Designing a nanobody against an AlpA family phage regulatory protein

The target is an AlpA family phage regulatory protein from Methylobacterium: MTILQSLPPDIARRRIIGTRDAAAYCGVSEKTFRRMQAAGTIPEPLKLSIRKLGWRIGDLLDWQDCRQTGRAWKDCQGVNAASTPA

The starting nanobody, numbered sequentially along its chain: QVQLQESGGGLVQAGGSLRLSCAASGGTFSNSIMGWFRQAPGKEREFVAASDGIGGSTYYADSVRGRFTISRDNAKNTVYLEMNSLKPEDTAVYYCAADANSVPGSSSLEINFFWGQGTQVTVSS

Computed backbone of the complex, before any changes:
Amino acid sequence: MTILQSLPPDIARRRIIGTRDAAAYCGVSEKTFRRMQAAGTIPEPLKLSIRKLGWRIGDLLDWQDCRQTGRAWKDCQGVNAASTPA
Amino acid sequence: QVQLQESGGGLVQAGGSLRLSCAASGGTFSNSIMGWFRQAPGKEREFVAASDGIGGSTYYADSVRGRFTISRDNAKNTVYLEMNSLKPEDTAVYYCAADANSVPGSSSLEINFFWGQGTQVTVSS
């Protein structure tokens, strides 16, 4: 049984990964990921320290779900952006 | 190398209390999920409690809610489990677990979650 399967889903979604792993998760280079961040097309990072950013796995999952609908991330987030995929 | 060291287990009578500690080293844990799981003989390992390093949120299995309290000291990379009103069904090996989010050389989402060796808690009736 994997660690992710052992954690309750609400807790597993709160795990934080750094820029390198987040870019890999999104299937792009770090350079492309930083450009997407600047353009606002991916979830906003958490500032873990003055020079370290992180992303919650749950936010990246929500972003992937949004992309599968063909919608821009800005259109999935907001008042009704809290969709919960099955 | 990441290491988790549990302590504080032992034998206690029903209704009693114990405090478990888990010291983590070999990584950065201040923003990590740290928590406790337990495994009784012949049973699957089950979730007990977790502390989110950002925001201070805590999470408990229904079977321990109101009796157990998780806390952490980020300066010491240590998580604690205060166990009160202990019952014989709390008897298990308790494992510390942590999500190390700055382990050198790691690139997999699934390999950054680490386990301690466990500490035995025995609650007699």

Every structure and outcome here is a computed prediction, with no binding measurement behind it.

Round 1. What does the replacement D99E do in the binder's CDR3 loop?

Result: Predicted binding is about the same. Glutamate keeps aspartate's packing and salt bridge with target R15. New hydrogen bonds from binder S102 and N112 bring no clear advantage, so the starting design remains the reference for comparison.

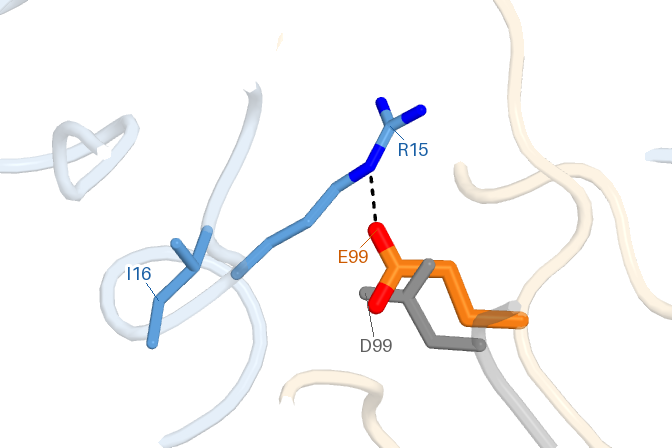
D99E near target R15 and I16, with the old side chain gray, the new one orange and target residues blue. The close-ups each come from a single predicted structure, whose polar contacts are dashed; the text follows the consensus of the predictions, so the two can differ.

Round 2. How does D52S+A100S+N101R+E110G fare, across CDR2 and CDR3?

Result: It underperforms in silico and is dropped. No reliable pose emerges. Serine cannot make the salt bridges of binder D52 to target R14 and R56, and N101R adds positive charge near target R15. Either could hurt, but the four effects cannot be separated.

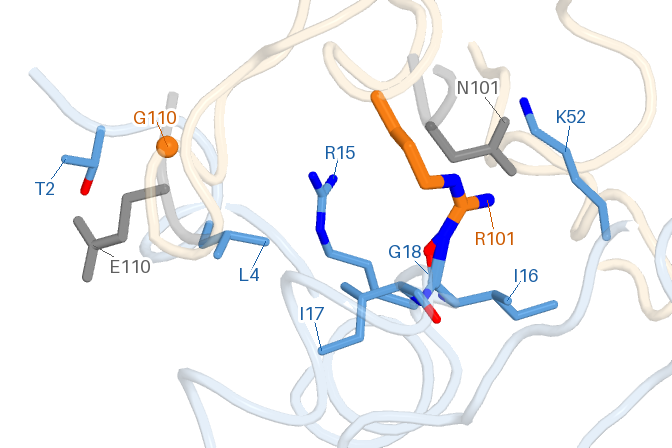
N101R and E110G, with target residues including L4, R15 and I16.

Round 3. What follows from S102G+I111F+N112K+F113L in CDR3?

Result: The set is predicted to improve binding and becomes the reference. The pose shifts. Where binder I111 had no steady contact, F111 lies against target I3, R15, Y25 and I57 and makes a backbone hydrogen bond with I3. Binder L113 keeps target I3 but loses L7, while G102 and K112 find no lasting partner. Covering a largely hydrophobic patch with the new ring plausibly helps, though this round isolates no single replacement.

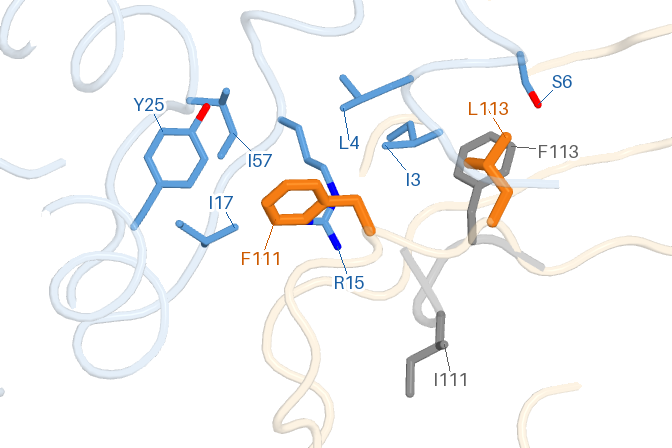
I111F and F113L near target I3, R15, Y25 and I57, with the old binder laid onto the new pose.

Round 4. What happens with L109Y in CDR3?

Result: Predicted binding is weaker, so leucine stays. Binder L109 rests against D21 and Y25 on a target helix, whereas the tyrosine variant cannot be placed with confidence. The larger, more rigid side chain may fit poorly there.

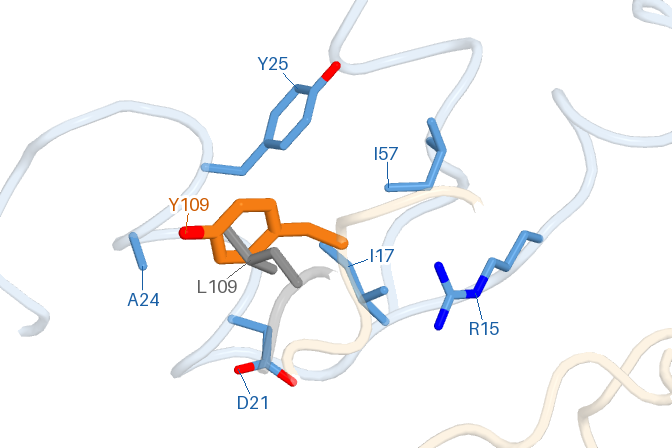
L109Y beside target D21, A24 and Y25.

Round 5. What is the effect of D99N?

Result: The variant is far less likely to bind, by the model, and is set aside. Binder D99 touches target I3 and forms a salt bridge with R15; with asparagine, no dependable pose appears. The two side chains are similar in size, which points to the lost charge.

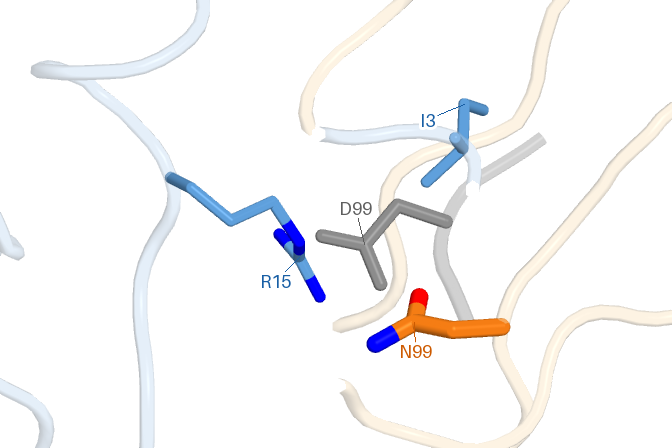
D99N near target I3 and R15.

Round 6. How about I33E in CDR1?

Result: It is predicted to impair binding severely, and isoleucine is kept. Binder I33 nestles against target L7, I11 and R15. The variant has no convincing pose, probably because burying a charge beside leucine and isoleucine costs more than the nearby arginine repays.

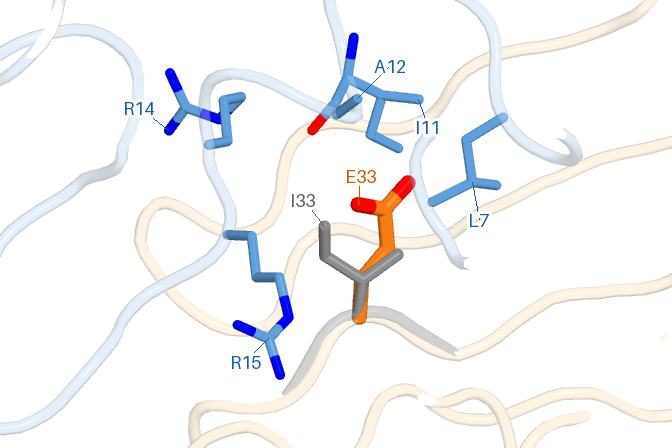
I33E laid onto the earlier pose, near target L7, I11 and R15.

Round 7. What does D99E do in the present reference?

Result: This time predicted binding is much weaker, and aspartate stays. The arrangement with binder D99 against target I3 and R15 gives way to an uncertain pose. Since the charge is unchanged, the interface formed in round 3 may lack room for the extra carbon that the starting design tolerates.

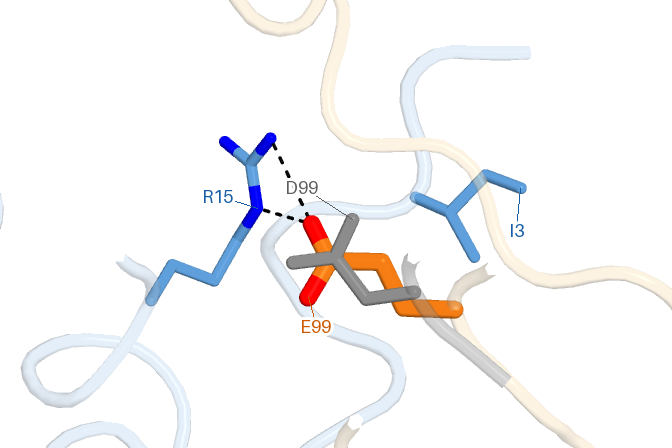
D99E near target I3 and R15.

Round 8. What comes of E110N in CDR3?

Result: It performs about equally in silico, and the reference stands. Binder E110 only grazes target T2, and asparagine has no steady partner. Although a few contacts rearrange elsewhere, this side chain appears to contribute little.

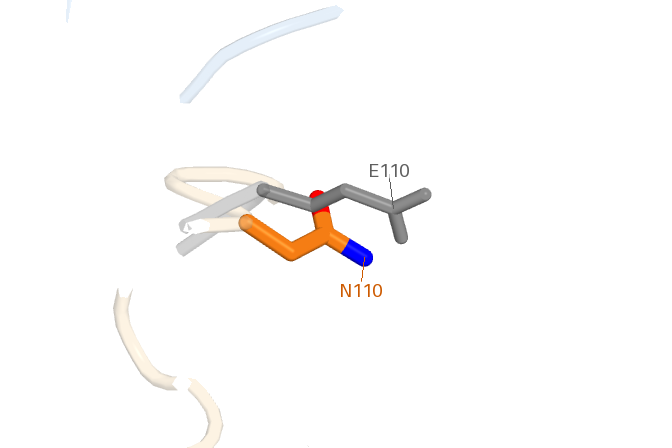
E110N, with no target residue close enough to draw.

Round 9. How does N101D fare in CDR3?

Result: Predicted binding is much stronger, making this the reference. Binder N101 hydrogen-bonds to the backbone of target I16; aspartate instead forms a salt bridge with target R15, joining binder D99 there. That attraction seems to outweigh the like charge of nearby target D21. Binder N31, A50 and S57 also gain contacts with target I16, I11 and R14, respectively.

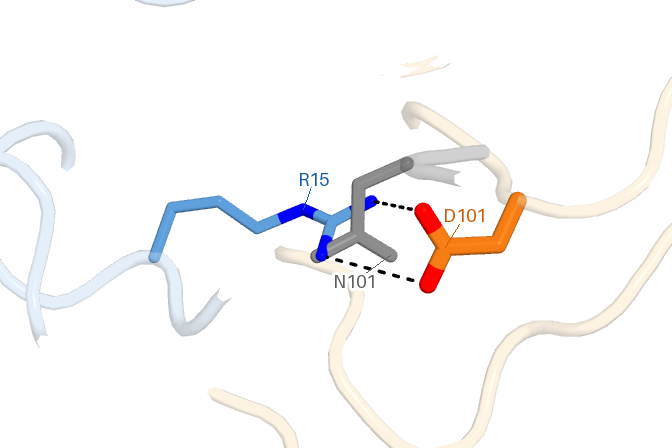
N101D beside target R15, with the old binder laid onto the new pose.

Round 10. What does F111V do?

Result: The variant is expected to be a far weaker binder and is dropped. Binder F111 spans target I3, R15, I17, Y25 and I57. Valine keeps only R15 and loses the backbone hydrogen bond to I3 as the pose shifts. Though hydrophobic, it is probably too short to cover the patch.

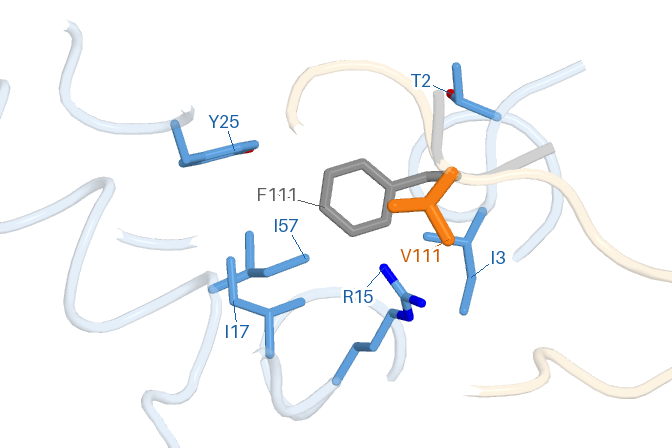
F111V among target I3, R15, I17, Y25 and I57.

Round 11. What happens with L113S?

Result: It underperforms heavily in silico, so leucine remains. Binder L113 lies against target T2 and I3, with a backbone hydrogen bond to M1. Serine keeps T2 and bonds to the I3 backbone, but the pose moves and binder I33 loses target L7 and I11. Leucine's nonpolar bulk may help seat the target's N-terminus.

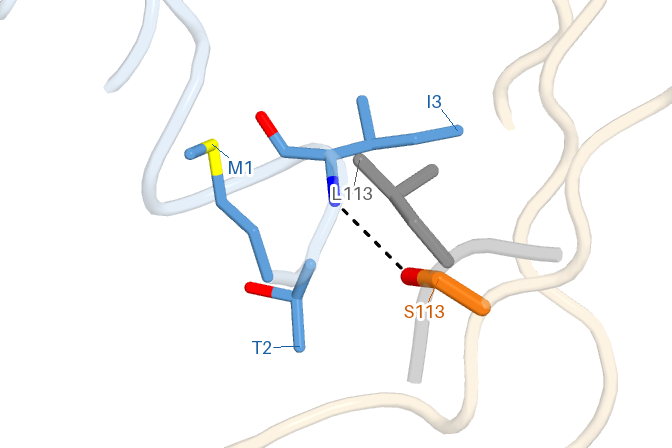
L113S near target M1, T2 and I3, with the old binder laid onto the new pose.

Round 12. What about S32T+I33V+D99F+D101N, across CDR1 and CDR3?

Result: Predicted binding is far weaker, and none is kept. The variant has no trustworthy pose. Removing both acidic partners of target R15 is a likely cause, in line with rounds 5 and 9, although the CDR1 replacements may contribute.

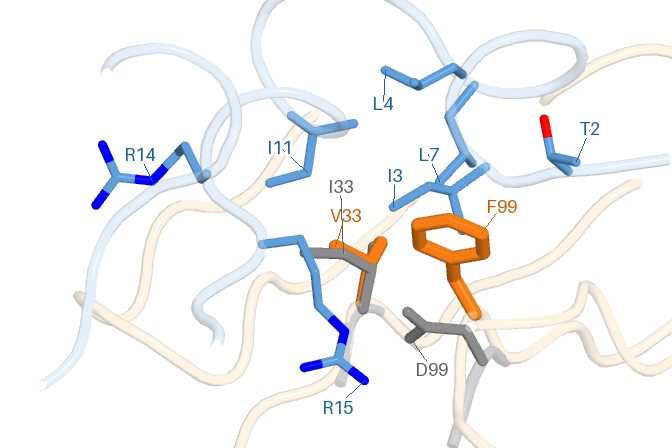
I33V and D99F laid onto the earlier pose, near target I3, L7, I11 and R15.

Round 13. What is the effect of G56D in CDR2?

Result: It outperforms the reference in silico and takes its place. Neither glycine nor aspartate touches the target steadily, so the contacts do not explain the gain.

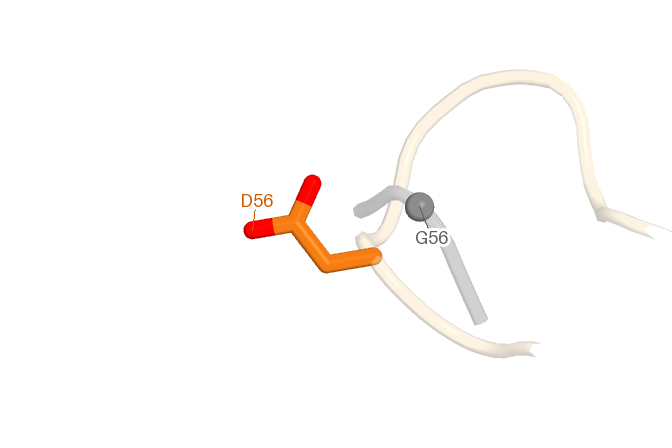
G56D, with no target residue close enough to draw.

Round 14. How does S32Y+D99E+A100W+L109Y fare?

Result: By the model, it is much less likely to bind, and it is discarded. No clear pose forms. Binder S32 and A100, which only brush target R15, acquire large rings that may crowd it. D99E and L109Y are also unfavorable alone in rounds 7 and 4, so no single cause can be assigned.

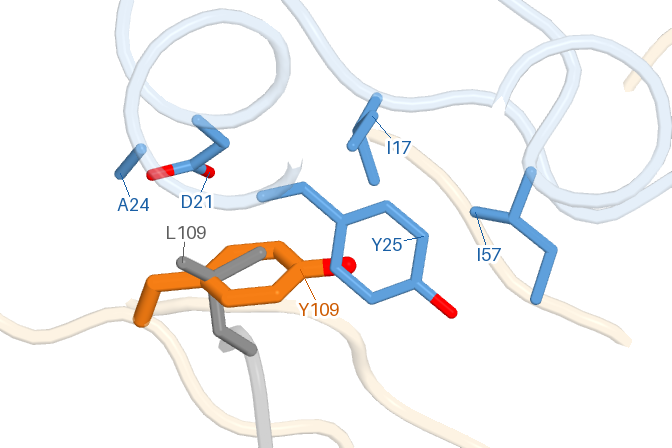
L109Y laid onto the earlier pose, near target D21, A24 and Y25.

Round 15. What follows from D52T in CDR2?

Result: It is predicted to impair binding, so aspartate stays. Threonine touches target I11 but gives up the salt bridges to R14 and R56, and binder N31 loses its contacts with target R15 and I16. The new packing apparently cannot replace the charge pairing.

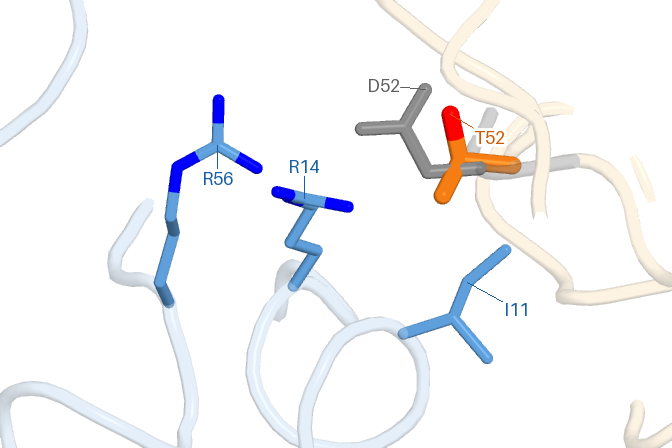
D52T near target I11, R14 and R56.

Round 16. What does F111T do?

Result: Predicted binding is much weaker, and phenylalanine is retained. Threonine preserves the backbone hydrogen bond with target I3 but none of the ring's packing. Together with valine's result, this suggests that the position depends on side-chain reach.

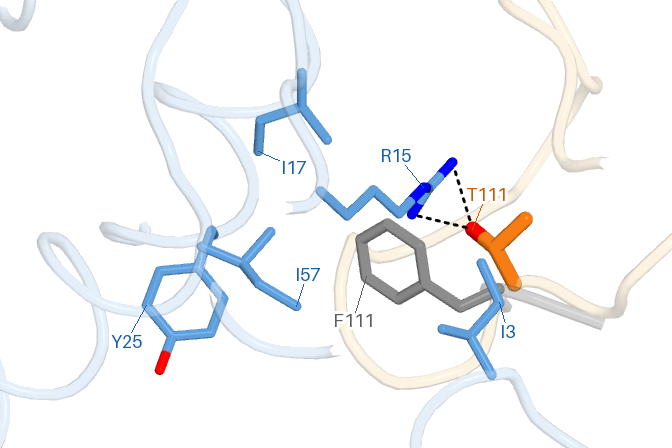
F111T among target I3, R15, I17, Y25 and I57.

Round 17. What happens with S32P in CDR1?

Result: It underperforms by a wide margin in silico and is dropped. Binder S32 scarcely meets target R15, yet the variant has no reliable pose. Proline restricts the backbone and may displace the neighboring binder residues N31 and I33.

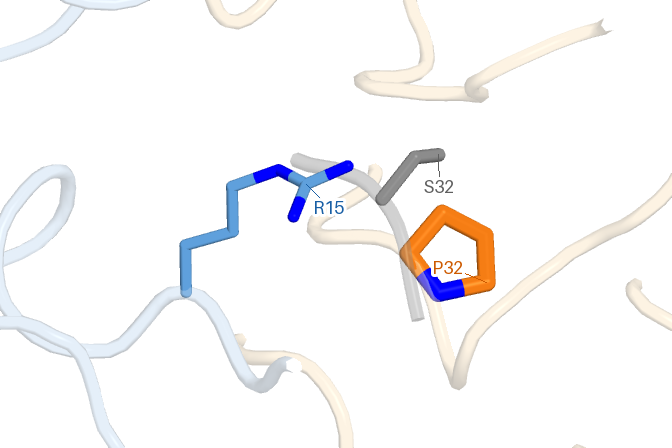
S32P near target R15.

The best design overall comes from round 13 and carries G56D+N101D+S102G+I111F+N112K+F113L. It is expected to be a far stronger binder than the starting nanobody, with moderate confidence in its modelled interface.

Its sequence is: QVQLQESGGGLVQAGGSLRLSCAASGGTFSNSIMGWFRQAPGKEREFVAASDGIGDSTYYADSVRGRFTISRDNAKNTVYLEMNSLKPEDTAVYYCAADADGVPGSSSLEFKLFWGQGTQVTVSS

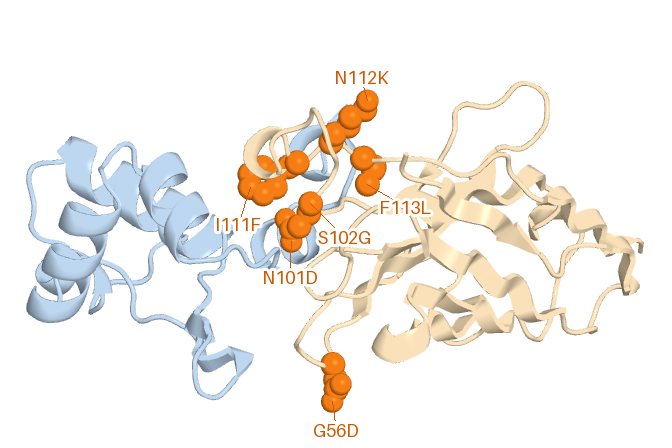
The final complex, with the target pale blue, the binder pale orange and side chains that differ from the start as orange spheres.

What does this target want from a binder? The predictions favor acidic partners for its arginines: binder D99 and D101 for target R15, and binder D52 for target R14 and R56. They also favor hydrophobic side chains around those pairs, with binder F111 spanning the patch around target I3, Y25 and I57, binder I33 on target L7 and I11, binder L109 on the helix bearing target Y25, and binder L113 at the target's N-terminus. Aspartate is preferred at binder position 56, for no evident contact reason.

In the binder, the predictions argue against neutralizing the salt-bridging aspartates, putting glutamate at 33, shrinking 111 or 113, or placing tyrosine at 109 or proline at 32. Even the conservative D99E, tolerated at the start, is strongly disfavored once CDR3 has changed, so each replacement needs judging in the design that will carry it.